Designing a minibinder against EutN

The starting design is an 87-residue minibinder whose first strand lies along a strand of the bacterial ethanolamine utilization protein EutN.

Target sequence: MWVGTVIGTLVATPKDQSLTGSKLLIVQPVSFTKHKECIPVVAVDAIGAGTGEQVLVVGGSSARYVVGNPEAAVDAAIIGIIDTMEVNRDLLKEP

Starting design: SSPADDIIVRMTRRRFPGAPPNIRVTVTLIINAKTDAAEFIFRFENLDSGKVVYARVSYKNYLDPFDPREPEHFARVMRALEWIKRQ

A model of the two together, with the target as the first chain:
Amino acid sequence: MWVGTVIGTLVATPKDQSLTGSKLLIVQPVSFTKHKECIPVVAVDAIGAGTGEQVLVVGGSSARYVVGNPEAAVDAAIIGIIDTMEVNRDLLKEP
Amino acid sequence: SSPADDIIVRMTRRRFPGAPPNIRVTVTLIINAKTDAAEFIFRFENLDSGKVVYARVSYKNYLDPFDPREPEHFARVMRALEWIKRQ
Repeated sequence: MWVGTVIGTLVATPKDQSLTGSKLLIVQPVSFTKHKECIPVVAVDAIGAGTGEQVLVVGGSSARYVVGNPEAAVDAAIIGIIDTMEVNRDLLKEP
Repeated sequence: SSPADDIIVRMTRRRFPGAPPNIRVTVTLIINAKTDAAEFIFRFENLDSGKVVYARVSYKNYLDPFDPREPEHFARVMRALEWIKRQ
């Protein structure tokens, strides 16, 4: 489970795969530390996230559960749109 | 660890799979800045009853896409959601 920013969309055509009609988004993982390099991940969107929104993502069989298809060829799914994000690191600089 | 070593992210979400509008979902993510260990704390509130439940899931490494416990973690969160919906 991880936090990401939607940076783009990918539209599957009817002839492509078992995911016909699914919305696919390109999600940049948000790193809060310097310990891990993050590459963009393709995630299935069942909830209507848009470019520039921050999202919560699940992987593996949890992603297939979210889309309601245990046979789907998916490895990541968006489970929430983040309305507000407060990062406590800045609280150490201000009263 | 100390507060200076932890990153606390609080998130309010509008949409969660299976969460009706009377369930408020708040997620707190605590990341140890030195070890990359993470804890997601889900707070589900039933706005009709005023009851609250927590589900906590822990990761050894934040952003690990291959955590083998991910199905168990998600199932714990979903069980808490289904329980609070019935309150």

Backbone hydrogen bonds join binder Ile8, Arg10 and Thr12 to target Asn88, Glu86 and Asp83. The binder's sheet covers target Met1, Phe32 and Leu56, while its helix sets Phe74 against the target helix bearing Ser62, Tyr65 and Val66.

All structures and binding outcomes here are computed, not measured. Each trial mutates the parent sequence, the best binder so far, and is compared with it.

1. Problem: What follows from tyrosine in place of Ala4, tryptophan in place of Phe16 and leucine in place of Glu70? Solution: The modelled interface deteriorates. On the binder's helix, Glu70 touches target Met1 and hydrogen-bonds to its backbone; leucine cannot make that bond and loses contact, a possible cause. The new aromatic side chains find little to touch.

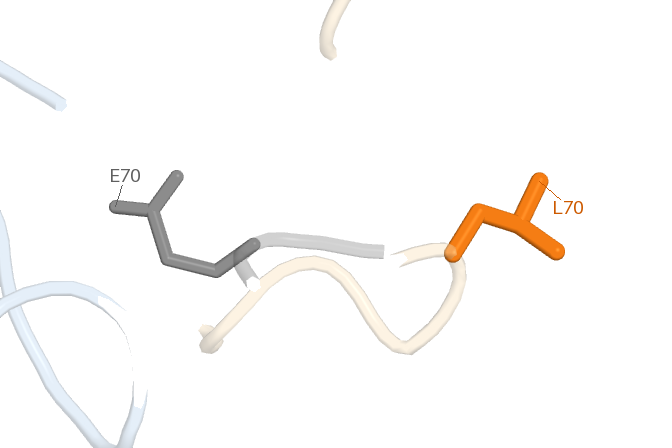
Leucine in place of Glu70, with no target residue near enough to draw; close-ups show old side chains gray, new ones orange and target residues blue. Dashes in these pictures mark polar contacts in a single prediction; the description keeps to bonds found in a majority of the models.

2. Problem: How does the binder fare with histidine in place of Ile8, glutamate in place of Asn61 and tryptophan in place of Glu70? Solution: Predicted affinity decreases. Loop residue Glu61 gains a salt bridge to target Lys36, and Trp70 lies against target Met1 and Val58. However, the hydrogen bond to Met1 goes, as does position 8's packing on target Asn88, and these may matter more.

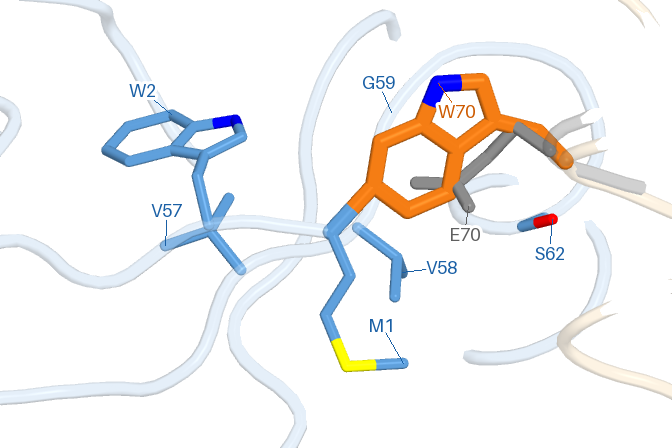
Tryptophan in place of Glu70, near target Met1, Val58 and Ser62.

3. Problem: What about histidine in place of Arg10, tyrosine in place of Asp64 and tyrosine in place of Phe74? Solution: Predicted affinity holds steady. His10 keeps the bond to target Glu86, which uses only backbone atoms. Tyr74 retains target Ser62, Val66 and Ile79 but leaves Val58 and Tyr65, while loop residue Tyr64 makes no lasting contact.

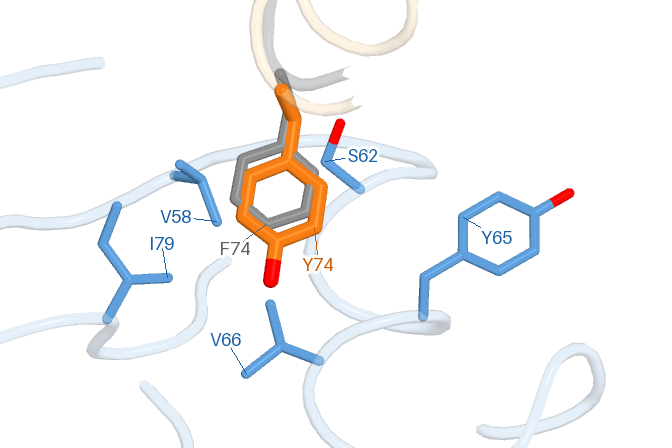
Tyrosine in place of Phe74, near target Ser62, Val66 and Ile79.

4. Problem: What comes of tyrosine in place of Arg14, alanine in place of Tyr59 and glutamate in place of Met78? Solution: The modelled interface is about as good. In the first strand, position 14 trades a salt bridge with target Asp83 for packing along Gly80 to Ile82, perhaps an even exchange. Ala59 is too short to retain target Met1, and position 78 stays out of contact.

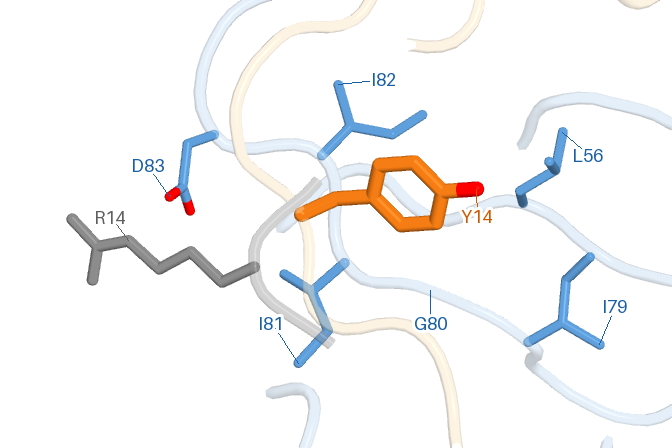
Tyrosine in place of Arg14, near target Gly80, Ile81, Ile82 and Asp83.

5. Problem: How do methionine in place of Arg14 and lysine in place of Phe42 compare? Solution: There is no clear predicted change. Met14 gives up the salt bridge and settles against target Leu56, Gly80 and Ile82. That may offset the third strand's loss, where Lys42 keeps target Met1 but not Leu56.

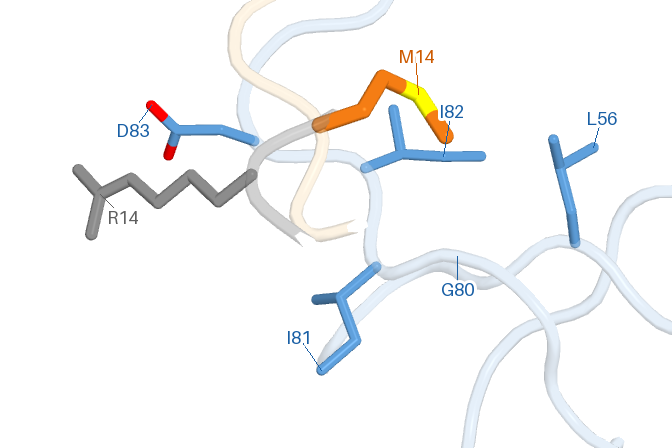
Methionine in place of Arg14, near target Leu56, Gly80 and Ile82.

6. Problem: What happens with asparagine in place of Arg10 and phenylalanine in place of Pro17? Solution: Predicted affinity increases, and this becomes the parent sequence. Pro17, just past the first strand, touches only target Ile79. Phe17 also reaches target Tyr65 and Val66 and forms a backbone hydrogen bond with Ile79. Unlike proline, it has a backbone NH to donate, so it plausibly extends the strand pairing. Asn10 keeps the bond to target Glu86, though its contribution cannot be separated.

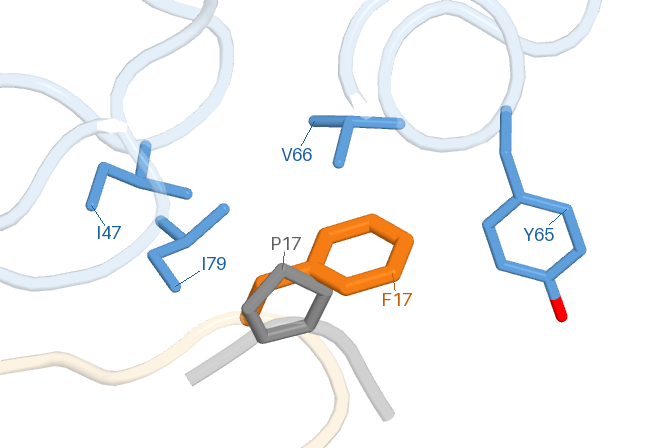
Phenylalanine in place of Pro17, near target Tyr65, Val66 and Ile79.

7. Problem: What results from glutamine in place of Arg14, lysine in place of Glu70 and methionine in place of Phe74? Solution: Predicted affinity stays level. In this parent, Arg14 forms a salt bridge with target Glu53 and pairs with Ile81; glutamine loses both. Lys70 leaves target Met1, and Met74 retains only target Ser62 and Ile79. The contacts do not explain why these losses are tolerated.

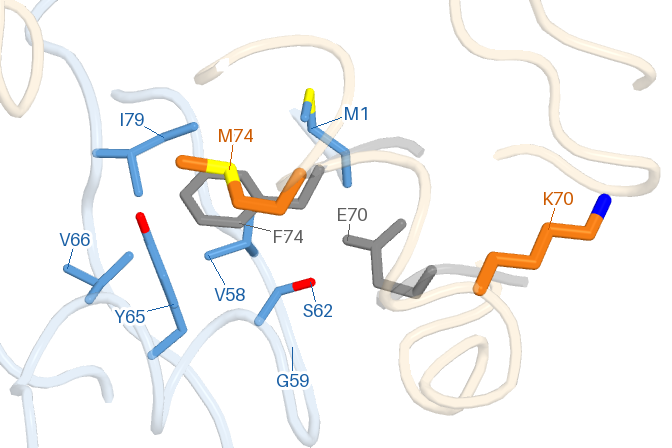
Methionine in place of Phe74 and lysine in place of Glu70, near target Met1, Ser62 and Ile79.

8. Problem: What do isoleucine in place of Asp5 and glutamate in place of Arg15 do? Solution: The modelled interface rates much the same. Glu15, in the first strand, still pairs with target Ile81, but loses arginine's bond to the Ile47 backbone and brings negative charge near Asp83. Loop residue Ile5 newly touches target Phe32, possibly compensating.

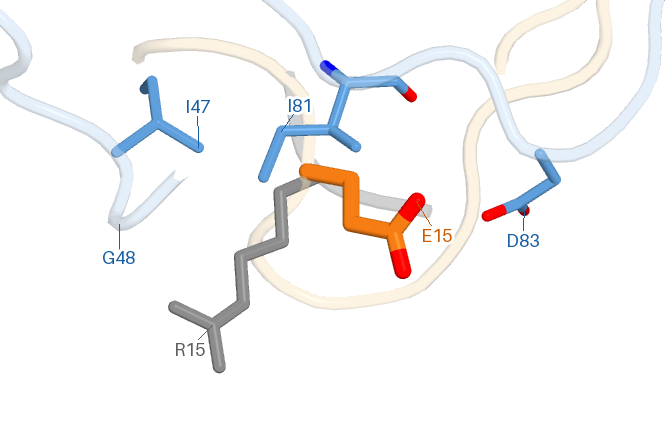
Glutamate in place of Arg15, near target Ile47, Ile81 and Asp83.

9. Problem: What is the effect of histidine in place of Arg15, glutamine in place of Phe40 and leucine in place of Phe74? Solution: The result is a predicted loss. His15 touches target Ile47 without hydrogen-bonding to it. Polar Gln40, in the third strand, bonds to target Met1 but leaves Leu56, and Leu74 keeps only target Ser62 and Tyr65. Thinner hydrophobic cover may be responsible, but no mutation is isolated.

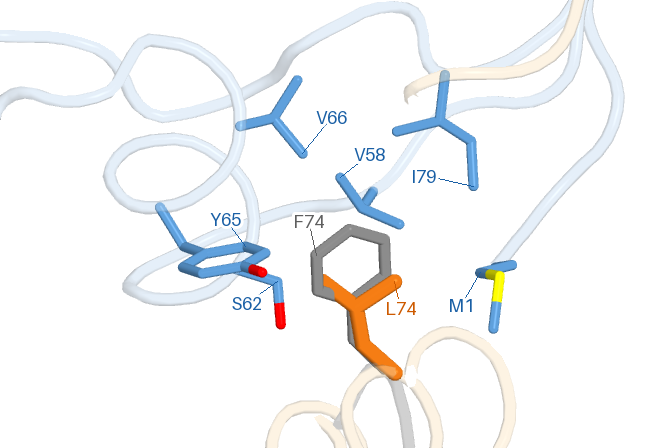
Leucine in place of Phe74, near target Ser62, Tyr65, Val66 and Ile79.

10. Problem: What follows from glycine in place of Arg15, methionine in place of Phe17 and glutamine in place of Glu70? Solution: Predicted affinity decreases. Backbone pairing survives, but Gly15 has no side chain to offer target Ile47 or Ile81. Met17 loses target Tyr65, and Gln70 shifts from target Met1 to Gly59. These losses may add up.

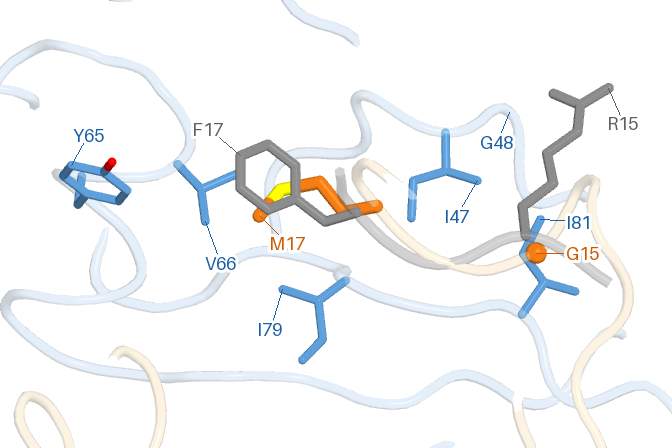
Methionine in place of Phe17 and glycine in place of Arg15, near target Ile47, Tyr65, Ile79 and Ile81.

11. Problem: How about methionine in place of Arg15 and asparagine in place of Leu29? Solution: The modelled interface deteriorates. Met15 rests against target Ile47 but lacks arginine's hydrogen bond. In the second strand, Asn29 loses leucine's contact with target Phe32, a nonpolar surface poorly suited to a small amide. Either could contribute.

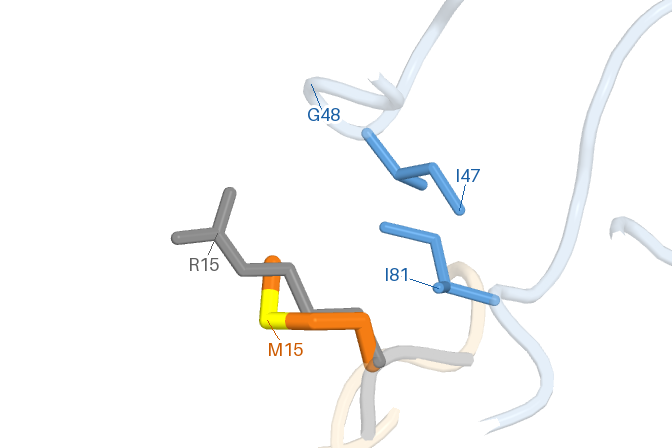
Methionine in place of Arg15, near target Ile47, Gly48 and Ile81.

12. Problem: What comes of arginine in place of Ala4 and glutamate in place of Asp6? Solution: Predicted affinity is essentially unchanged. Both lie near the binder's N-terminus, originally just grazing the target. Arg4 now touches target Asp90 and Glu6 brushes Asn88, fringe contacts that seem to matter little.

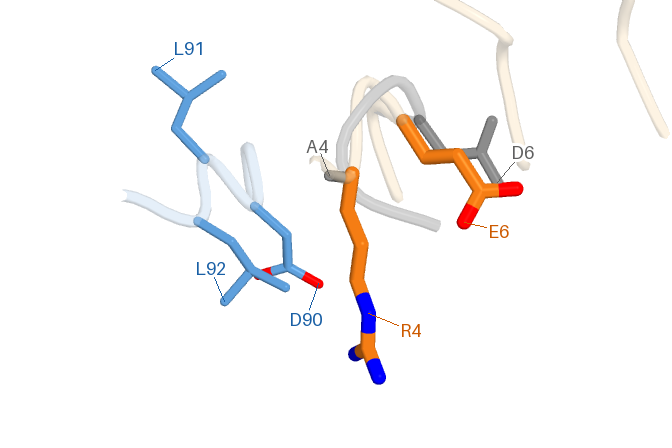
Glutamate in place of Asp6 and arginine in place of Ala4, near target Asp90, Leu91 and Leu92.

13. Problem: What happens with isoleucine in place of Leu29, tryptophan in place of Phe42 and aspartate in place of Phe74? Solution: The predicted loss is large. Asp74 hydrogen-bonds to target Ser62 but abandons Val58, Tyr65, Val66 and Ile79; a charge beside this largely nonpolar patch is probably costly. Ile29 also loses target Phe32, and although Trp42 keeps target Met1 and Leu56, binder Phe40 slips off Leu56.

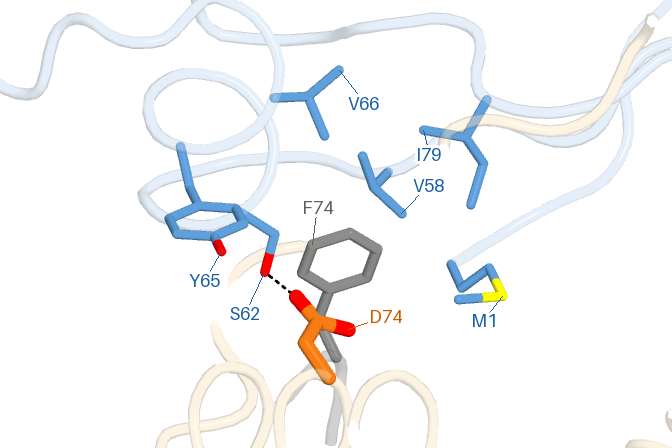
Aspartate in place of Phe74, near target Val58, Ser62, Tyr65, Val66 and Ile79.

14. Problem: How does the binder respond to histidine in place of Lys34, alanine in place of Asp36 and glutamate in place of Phe40? Solution: Predicted affinity decreases. Ala36 loses the hydrogen bond to target Thr33 and the contact with His35, and loop residue His34 has no lasting partner. Glu40, like glutamine earlier, leaves target Leu56, suggesting that this position prefers a hydrophobic side chain.

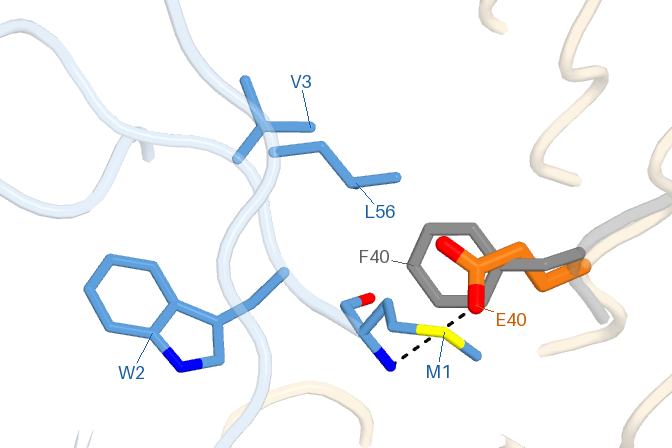
Glutamate in place of Phe40, near target Met1 and Leu56.

15. Problem: What results from serine in place of Ala4, valine in place of Ile7 and tyrosine in place of Phe17? Solution: There is neither a predicted gain nor a loss. Ser4 adds a backbone bond to target Asp90, and Val7 keeps target Phe32 while adding Met85. Tyr17 loses target Tyr65 but preserves the Val66 and Ile79 contacts, so either ring seems acceptable.

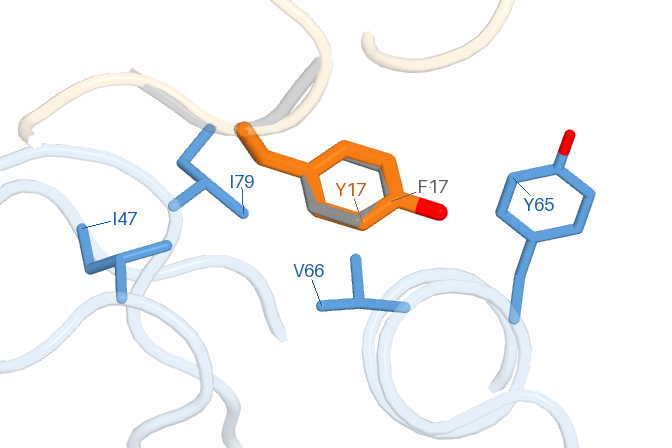
Tyrosine in place of Phe17, near target Tyr65, Val66 and Ile79.

16. Problem: What do asparagine in place of Asp5, phenylalanine in place of Arg13 and leucine in place of Phe74 do? Solution: The modelled interface improves, and this becomes the parent sequence. Arg13 only skims the target in the outgoing parent, whereas Phe13 lies against target Leu56, Gly80, Ile81 and Ile82, a nonpolar surface suited to its ring. That is a plausible source of the gain, since Asn5 makes no lasting contact and Leu74 again keeps only target Ser62 and Tyr65. Binder Tyr62 also gains bonds to the backbone of target Phe32 and Thr33.

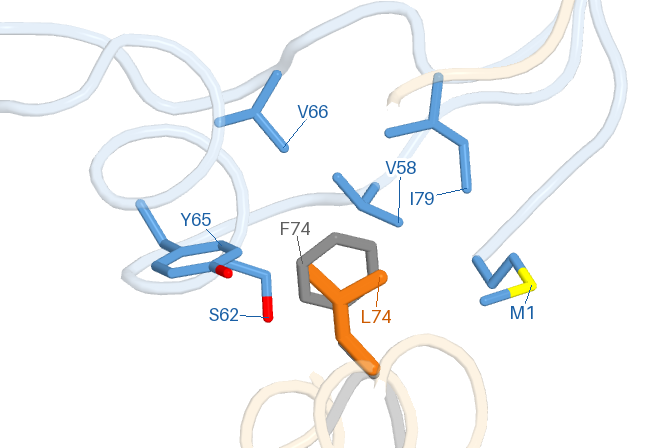
Leucine in place of Phe74, near target Ser62, Tyr65, Val66 and Ile79.

17. Problem: What about arginine in place of Ile8 and lysine in place of Phe16? Solution: Predicted affinity decreases. Arg8 retains the backbone bond to target Asn88, but Lys16 barely reaches target Ile79, where phenylalanine packs. Binder Phe13 and Arg14 also lose packing on target Ile81, suggesting a looser first strand.

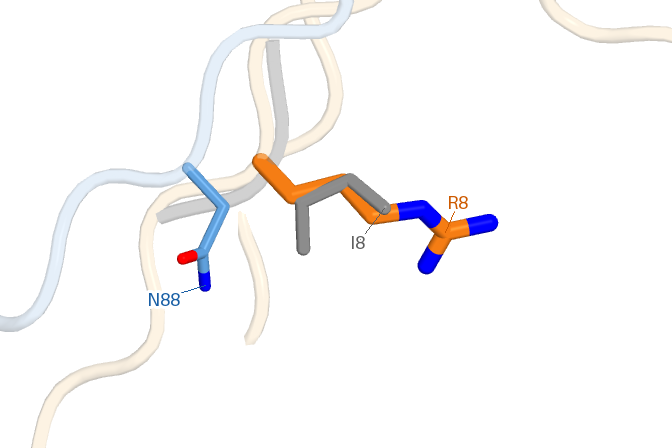
Arginine in place of Ile8, beside target Asn88.

18. Problem: How do tyrosine in place of Asp6, isoleucine in place of Phe13 and phenylalanine in place of Ser58 fare? Solution: Predicted affinity barely moves. Ile13 keeps only target Ile82, Tyr6 skims the target, and Phe58 stays out of contact. Position 13 may need hydrophobic character more than a ring, though binder Tyr59 regaining its bond to target Met1 could also compensate.

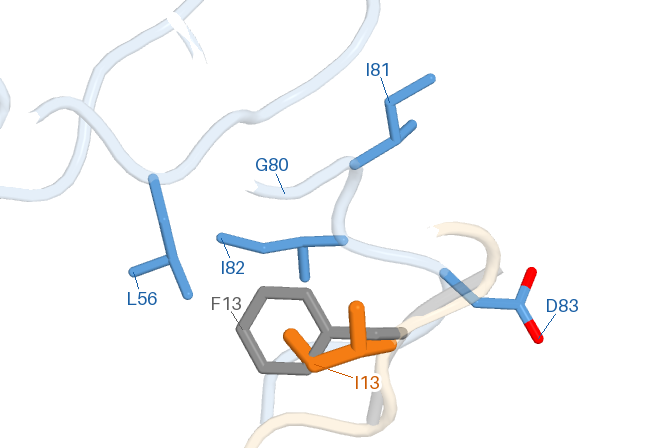
Isoleucine in place of Phe13, near target Leu56, Gly80, Ile81 and Ile82.

19. Problem: What follows from leucine in place of Ala4 and lysine in place of Arg15? Solution: The modelled interface is comparable. Lysine, also a long, positive hydrogen-bond donor, reproduces arginine's contacts with target Ile47 and Ile81. Leu4 remains at the fringe.

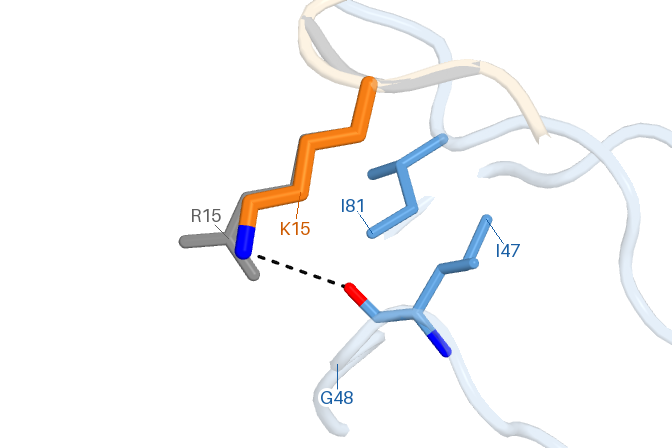
Lysine in place of Arg15, near target Ile47, Gly48 and Ile81.

The best design comes from trial 16 and carries Asn5, Asn10, Phe13, Phe17 and Leu74. It shows a large predicted gain over the start, with a confidently modelled interface.

Final design: SSPANDIIVNMTFRRFFGAPPNIRVTVTLIINAKTDAAEFIFRFENLDSGKVVYARVSYKNYLDPFDPREPEHLARVMRALEWIKRQ

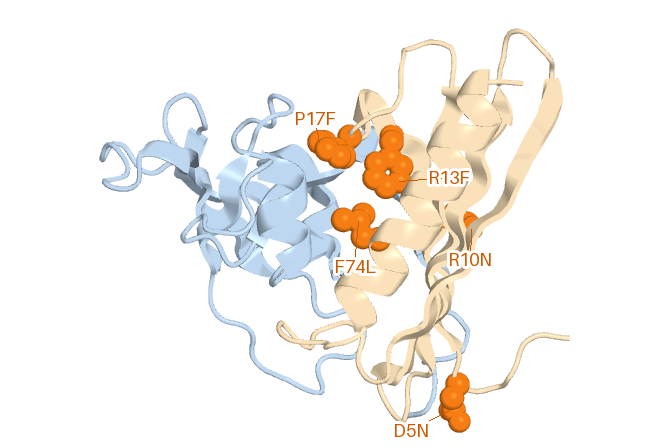
The final complex, with the target pale blue, the binder pale orange and side chains that differ from the start as orange spheres.

The predictions favor a binder strand whose backbone pairs along target Ile79 to Asn88. They favor a hydrophobic side chain at binder position 13, facing target Leu56 and Ile82, and an aromatic one at 17, facing target Val66 and Ile79. Binder Phe16 and Phe40 are worth keeping against target Ile79 and Leu56, as are hydrophobic residues around target Phe32. Position 74 accepts several bulky, uncharged side chains against the target helix. Arginine or lysine suits position 15, reaching the backbone of target Ile47, and Glu70 suits target Met1, although both positions tolerate some substitution. Binder positions 4 to 6 appear permissive.

Because mutations came in groups, these preferences are inferences. Chiefly, the predictions argue against aspartate at binder position 74, polar side chains at 40, and substitutions at 29 that give up target Phe32.